# Mutations in a nanobody against holo-[acyl-carrier-protein] synthase

This site on holo-[acyl-carrier-protein] synthase from Actinomycetota posed a problem of mixed chemistry. Its helices and loops placed leucines and aromatic rings, which favor burial, among arginines and other charged residues, which are costly to strip of water.

Target sequence: MSAIGLDLLEIDRLERALERRPRLAQRLFTDAERAYAASKARPAQHLAARFCAKEAVAKALRLQAWSWQDIEVVGGPDGARVVLRGGLAGLGADVDVSLTHSRGMAGAVALVR

Starting nanobody (VHH) sequence: EVQLVESGGGLVQPGGSLRLSCAASGFTISSYAMSWVRQAPGKGLEWIGVIAAVGGLDYNPSLKSLVTISRDNSKNTLYLQMNSLRAEDTATYYCARDDSPLAIDGGDGFDIWGQGTTVTVSS

Here is the predicted structure of the unmutated complex.
């Protein structure tokens, strides 16, 4: 049975939170996710899109409680995929994601196959 | 009409465990980010952690090994499980509602607070 999750976020809102809490990015994102975003001209929009992807995945899987580190977005615009780790690794779920950002907003959709 | 009521506090010996409850009325807890915050006697507020509306968890790193946040949406109740308690964990514990999914910093973003429940860790 297919399930869909969607999330949207103002990029500036995430950016302000990260500026206030210098270690928040380490709490929300894996080392690889931060490295990917840091390689881009505007890291905040890539982090915001990944935040949205994690929330979209959690909605699609109907997760009740989960760690931000356990949903990892790997790859770039045309090849992004999700890896479930830690407590989520055993679900065996196949989840497709698509990420975007436009006009100060980021978004993501997740589809459970 | 919107209200948060904490319970489950009390006296506990060092090394003990407690589960605190926060019953919400007037709103649905799964629609908001919900946090636990504590205040030791004579000290400032210390943020413990947050559960986002969709279930994403984040914790104060200094407390992460001691606490677990959960909720039961059918009972509209937030929980804080505390283990291996020490004298320095003596505090009043509050639950708080944030009207933003990104509010993971204790303090300014909380629009509704409970009255608190007191935990005393003593021999």
């Amino acid at each position: 049975m297919s399930a869909i999750g969607l999330d949207l976020l103002e990029i500036d809102r995430l950016e302000r939170a990260l500026e206030r809490r210098p270690r928040l990015a380490q709490r929300l994102f894996t080392d690889a996710e931060r490295a990917y975003a840091a390689s881009k001209a505007r890291p905040a929009q890539h982090l915001a899109a990944r935040f949205c992807a994690k929330e979209a995945v959690a909605k699609a899987l109907r997760l009740q409680a989960w760690s931000w580190q356990d949903i990892e977005v790997v790859g770039g615009p045309d090849g992004a995929r999700v890896v479930l780790r830690g407590g989520l690794a055993g679900l065996g779920a196949d989840v497709d994601v698509s990420l975007t950002h436009s006009r100060g907003m980021a978004g993501a959709v997740a589809l459970v196959r | 009409e919107v209200q948060l009521v904490e319970s489950g506090g009390g006296l506990v010996q060092p090394g003990g465990s407690l589960r605190l409850s926060c019953a919400a009325s007037g709103f649905t807890i799964s629609s908001y980010a919900m946090s636990w915050v504590r205040q030791a006697p004579g000290k400032g507020l210390e943020w413990i952690g947050v559960i986002a509306a969709v279930g994403g968890l984040d914790y104060n790193p200094s407390l992460k090994s001691l606490v677990t946040i959960s909720r039961d949406n059918s009972k509209n109740t937030l929980y804080l499980q505390m283990n291996s308690l020490r004298a320095e964990d003596t505090a009043t514990y509050y639950c708080a509602r944030d009207d933003s999914p990104l509010a993971i910093d204790g303090g300014d973003g909380f629009d509704i607070w409970g009255q608190g429940t007191t935990v005393t860790v003593s021999s």

Nothing was measured: all structures and effects on binding were a model's predictions. Each round mutated the running best, initially the starting design. Numbering is sequential along each chain.

## Round 1: G55V, G56V and D105E

In the binder's CDR2, Gly55 shared a backbone hydrogen bond with target Trp66, and Gly56 grazed Trp66 and Trp68. In CDR3, Asp105 formed a salt bridge with target Arg21. The combined change was predicted to hurt binding and was dropped. No reliable pose emerged, though branched valines may have strained the loop.

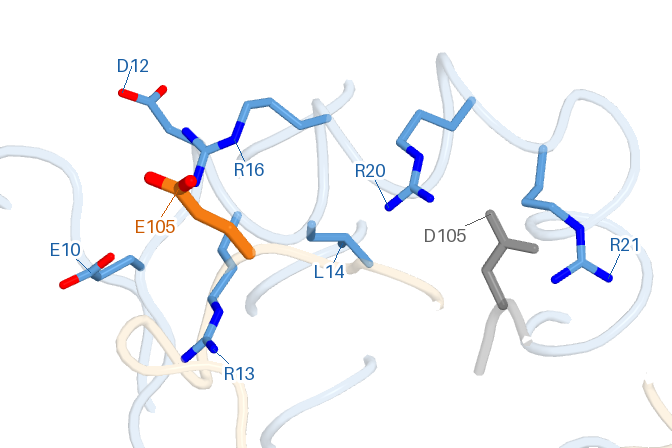
D105E overlaid on the earlier pose, with the old side chain gray, the new one orange and target residues, including Arg20 and Arg21, blue. Only one of the repeated predictions is pictured each time, with dashes for its possible hydrogen bonds; the text follows the consensus of the predictions, so the two can differ.

## Round 2: I51T

Binder Ile51, in CDR2, only brushed target Gln64. Between I51T and the running best, the predicted advantage went to the running best. The variant could not be placed with confidence, and so faint an original contact did not explain the loss.

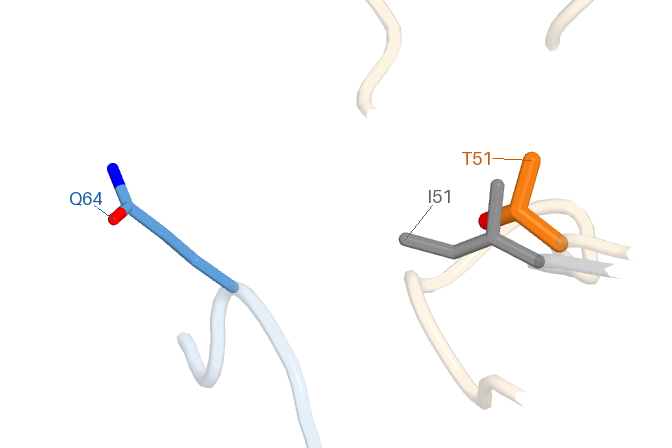
I51T beside target Gln64.

## Round 3: G55H, L57Y and S100W

Binder Gly55 and Leu57 both hydrogen-bonded to the backbone of target Trp66, with Leu57 also resting on Ala65 and Trp66. CDR3's Ser100 scarcely reached target Arg13. On evaluation, this variant was expected to bind more weakly than the running best. Its pose was uncertain; any of the three larger rings could have crowded the interface.

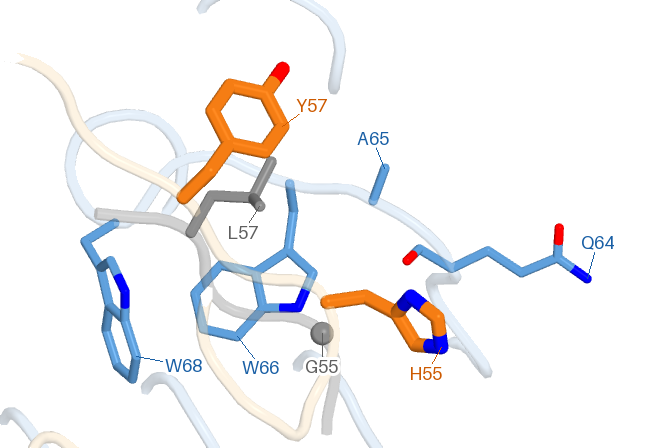
L57Y and G55H near target Ala65 and Trp66.

## Round 4: V54A, D58G and S100I

In CDR2, Val54 lay against target Glu55 and Lys59, and Asp58 paired with target Arg27. Binder Ser100 skimmed target Arg13. The call for this trio was that predicted binding went down. No dependable structure resulted, but trimming the valine and removing the carboxylate were both plausible costs.

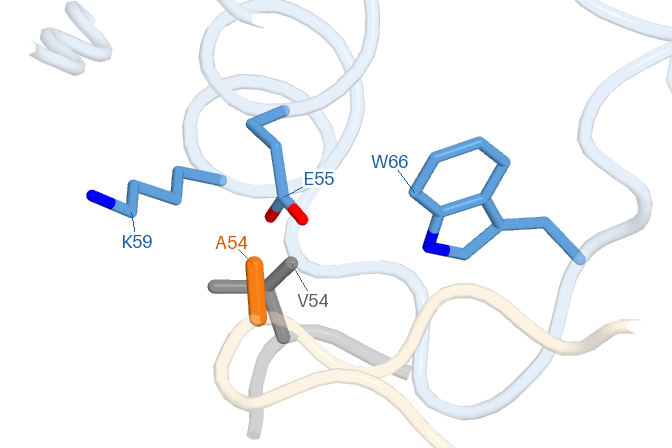
V54A with target Glu55, Lys59 and Trp66.

## Round 5: I104L

Ile104, in the binder's CDR3, nestled against target Leu24 and Leu28. The I104L change was modelled as about neutral for binding and was not kept.

Leucine instead met target Leu14 and Phe51, with backbone hydrogen bonds to Arg20 and Arg21. Losses elsewhere may have cancelled these gains: binder Leu102 left target Leu14, and binder Asp105 gave up its salt bridge to Arg21.

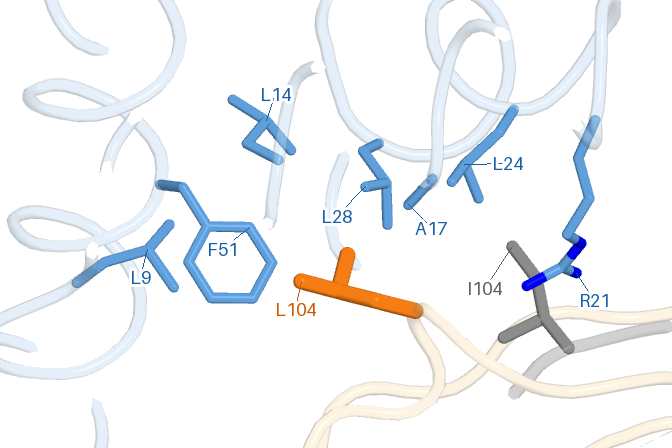
I104L among target Leu14, Leu24, Leu28 and Phe51, with the old binder overlaid on the new pose.

## Round 6: G55Q

Binder Gly55 held target Trp66 backbone to backbone. With G55Q set against the running best, the computed edge lay with the running best. No convincing pose was found. Glycine adopts backbone angles that other residues resist, and this hydrogen bond may have depended on them.

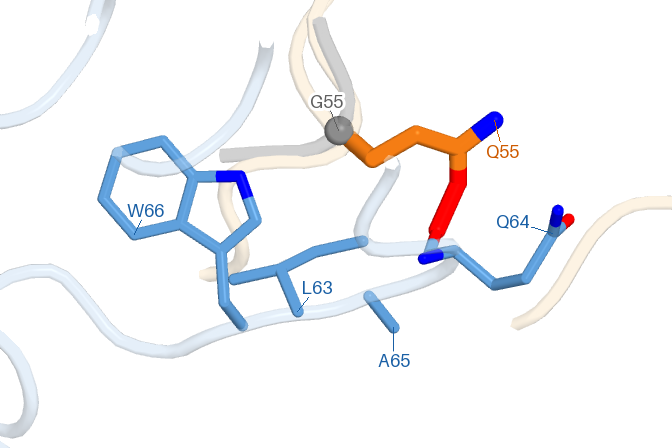
G55Q beside target Gln64, Ala65 and Trp66.

## Round 7: A52F

Ala52, in CDR2, made only glancing contact with target Trp68. Once evaluated, A52F was predicted to bind far more strongly, and it became the running best.

The ring packed against target Leu28, Phe51 and Trp68, while binder Ile104 lost its hold on Leu28. Phenylalanine probably filled hydrophobic space that a methyl group could not reach.

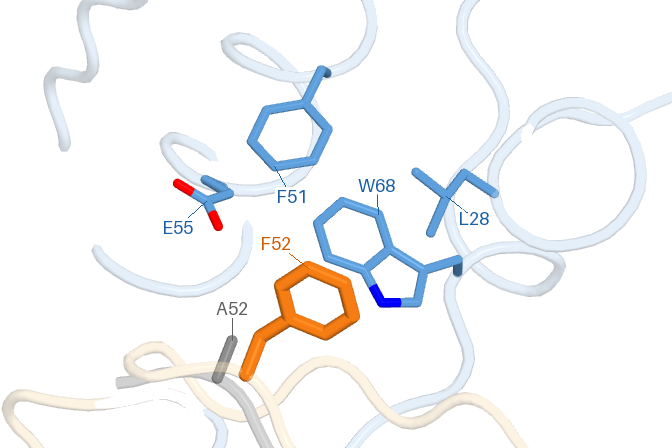
A52F with target Leu28, Phe51 and Trp68.

## Round 8: G56N, D58E and L102R

Binder Gly56 bordered target Trp66 and Trp68, binder Asp58 paired with target Arg27, and CDR3's Leu102 covered target Leu9, Arg13, Leu14 and Phe51. The verdict was that predicted binding fell sharply. No trustworthy pose remained. An arginine could have been unwelcome on a greasy patch beside Arg13, although its effect was not isolated.

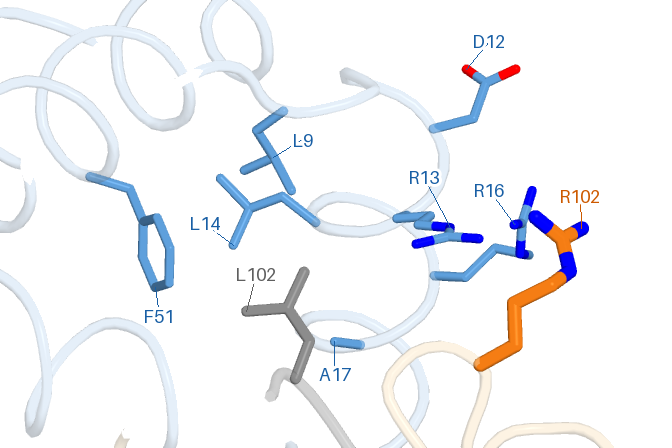
L102R overlaid on the earlier pose, near target Leu9, Arg13, Leu14 and Phe51.

## Round 9: I104L

With Phe52 in the binder, Ile104 only skirted target Arg21, Leu24 and Arg27. The I104L change was computed to be roughly neutral for binding and was set aside. Leucine gained packing on target Leu24, perhaps offset as binder Leu102 lost target Leu14 and binder Asp108 lost a salt bridge to target Arg20.

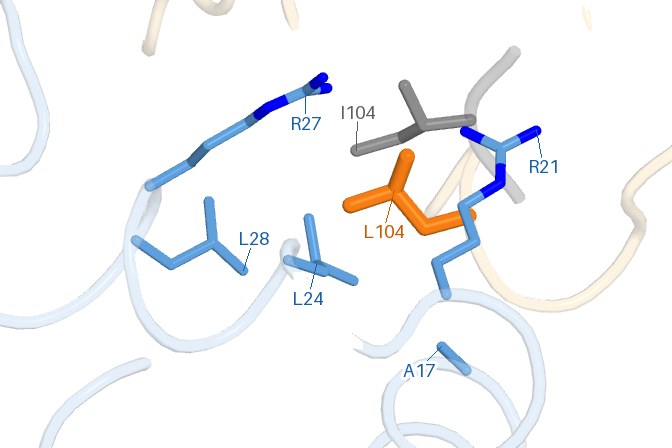
I104L near target Arg21, Leu24 and Arg27.

## Round 10: G56L

Binder Gly56 lightly touched target Trp66 and Trp68. In G56L versus the running best, the prediction heavily favored the running best. The variant found no settled pose, suggesting that the light contact had not meant spare room for a side chain.

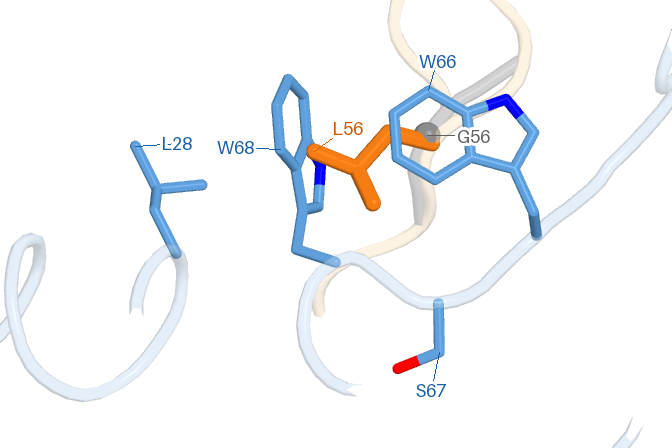
G56L overlaid on the earlier pose, beside target Trp66 and Trp68.

## Round 11: F52M

Binder Phe52 sat among target Leu28, Phe51 and Trp68. Evaluation of F52M predicted weaker binding than the running best. Methionine kept only the Trp68 contact, so a slender, flexible chain apparently covered this patch less well than the ring.

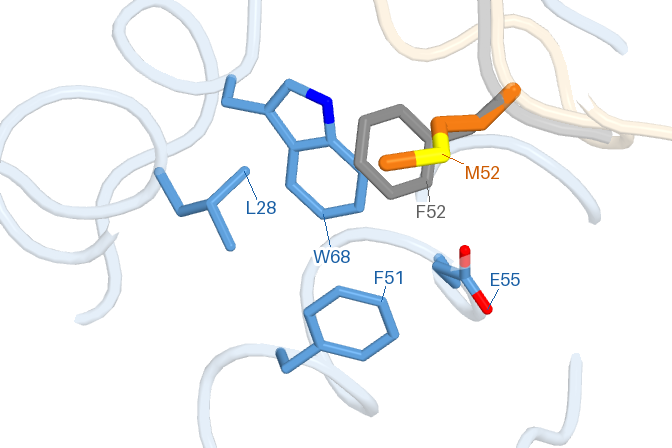
F52M with target Leu28, Phe51 and Trp68.

## Round 12: D58Y

Binder Asp58 leaned on target Arg27 and formed a salt bridge with it. The call for D58Y was a steep drop in expected binding. The pose was unresolved, but tyrosine removed the negative charge and added bulk, and either could have been responsible.

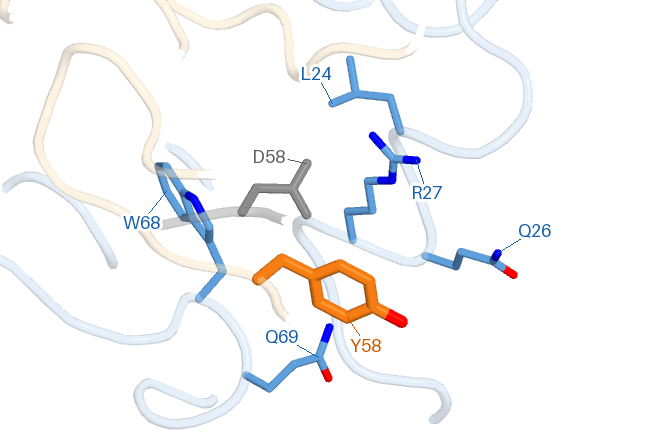
D58Y near target Arg27.

## Round 13: G56V

This mutation replaced binder Gly56, at the edge of target Trp66 and Trp68. The G56V change was predicted to hurt binding badly. No firm placement emerged. Valine branches close to the backbone and probably fitted poorly in a turn shaped by glycine.

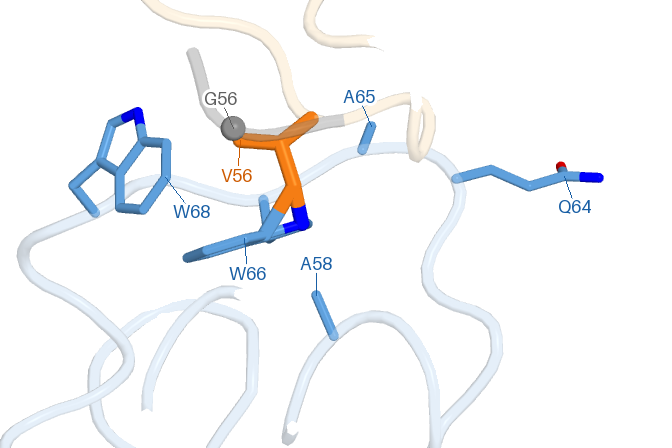
G56V near target Ala65, Trp66 and Trp68.

## Round 14: A103G, I104L and F110L

In CDR3, Ala103 and Phe110 had no lasting target contact, and Ile104 grazed target Arg21, Leu24 and Arg27. Against the running best, the modelled advantage went to the variant, and all three mutations were carried forward.

Leu104 settled on target Leu14, Ala17 and Phe51, while binder Leu102 relinquished Leu14 and Phe51. Binder Ile51 gained packing on target Ala65, and framework Arg71 hydrogen-bonded to the backbone of target Gln64. Since I104L alone had tied, one or both companions may have helped reshape the loop, but no single mutation could be credited.

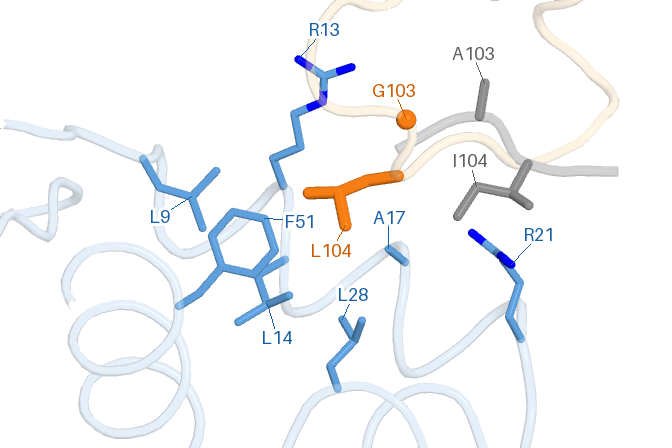
I104L and A103G near target Leu14, Ala17 and Phe51, with the old binder overlaid on the new pose.

## Round 15: F52A

Binder Phe52 now rested on target Phe51 and Trp68, and F52A restored the starting residue. When evaluated, this variant was expected to bind far more strongly, and it became the running best.

Ala52 made no steady contact, but framework Pro61 and Asn73 gained packing on target Arg27 and Gln64, respectively. With binder Leu104 now covering target Phe51, the once useful ring may have become an obstacle to closer seating.

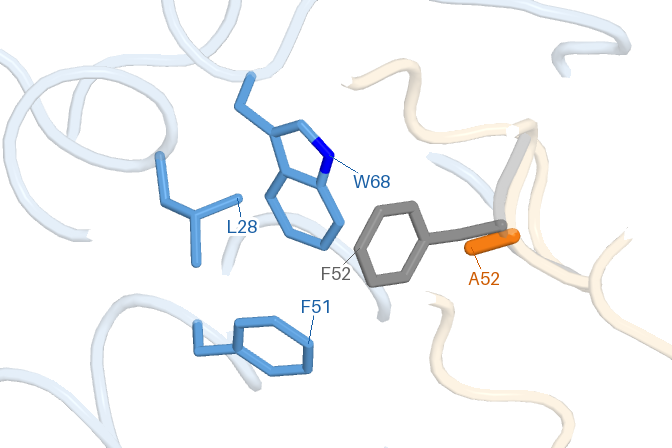
F52A with target Leu28, Phe51 and Trp68.

## Round 16: G56E

Binder Gly56 still made only slight contact with target Trp66 and Trp68. For G56E, the call was that computed binding dropped greatly. No credible pose was obtained. Because uncharged replacements had also fared badly, limited space or backbone strain seemed likelier than charge alone.

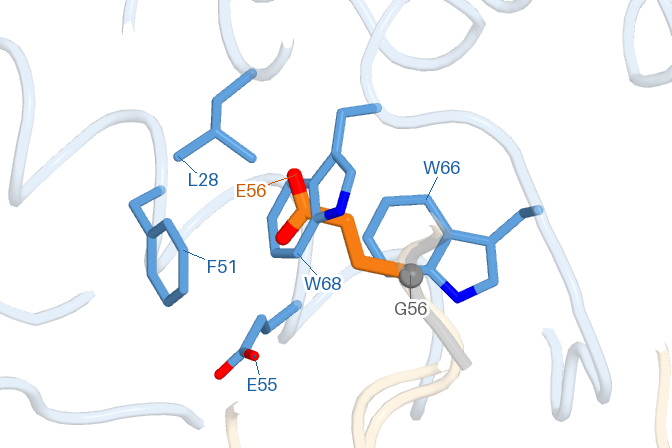
G56E overlaid on the earlier pose, near target Glu55, Trp66 and Trp68.

## Round 17: V54A, L104I and D105E

Binder Val54 touched target Glu55 and Lys59. In CDR3, Leu104 covered target Arg13, Leu14, Ala17 and Phe51, and Asp105 bridged target Arg13 and Arg20. The triple change was predicted to hurt binding and was discarded.

Ala54 lost target Glu55, Ile104 shifted toward target Leu24 and Leu28, and Glu105 kept only the Arg20 salt bridge. Binder Asp58 also lost a salt bridge to target Arg21. Together these changes probably outweighed new hydrogen bonds, including one from binder Asn73 to target Gln64.

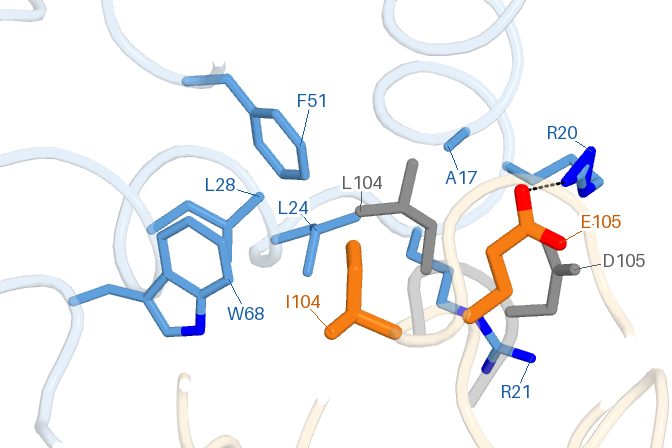
L104I and D105E among target Arg20, Arg21, Leu24, Leu28 and Phe51.

## The final design

The best design overall came from round 15 and was predicted to bind far more strongly than the start. It differed from the start by A103G, I104L and F110L, and its interface was modelled with confidence.

Final sequence: EVQLVESGGGLVQPGGSLRLSCAASGFTISSYAMSWVRQAPGKGLEWIGVIAAVGGLDYNPSLKSLVTISRDNSKNTLYLQMNSLRAEDTATYYCARDDSPLGLDGGDGLDIWGQGTTVTVSS

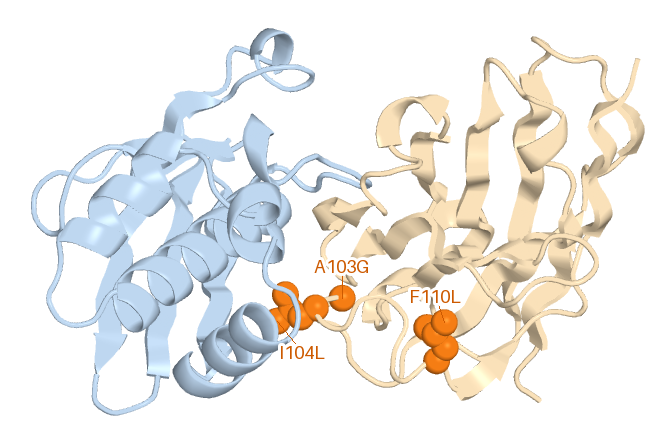
The final complex, with the target pale blue, the binder pale orange and side chains that differ from the start as orange spheres.

## What this target wants from a binder

The predictions favored a CDR2 whose Val54, Gly55 and Leu57 made backbone hydrogen bonds with target Trp66, with the valine and leucine adding nonpolar packing. They preferred glycine at binder positions 55 and 56, where every variant carrying a side chain ranked lower.

They also favored short acidic side chains facing the target's arginines: binder Asp58 for Arg21 and Arg27, and binder Asp105 for Arg13 and Arg20. Tyrosine at 58 was a substitution to avoid, while glutamate at either position was tried only alongside other mutations.

For the hydrophobic patch around target Phe51, the predictions favored binder Leu104, accompanied by Gly103 and Leu110, with Leu102 against target Arg13. Binder position 52 depended on that arrangement: phenylalanine suited the starting CDR3, but with the mutated loop the ring was best avoided in favor of alanine.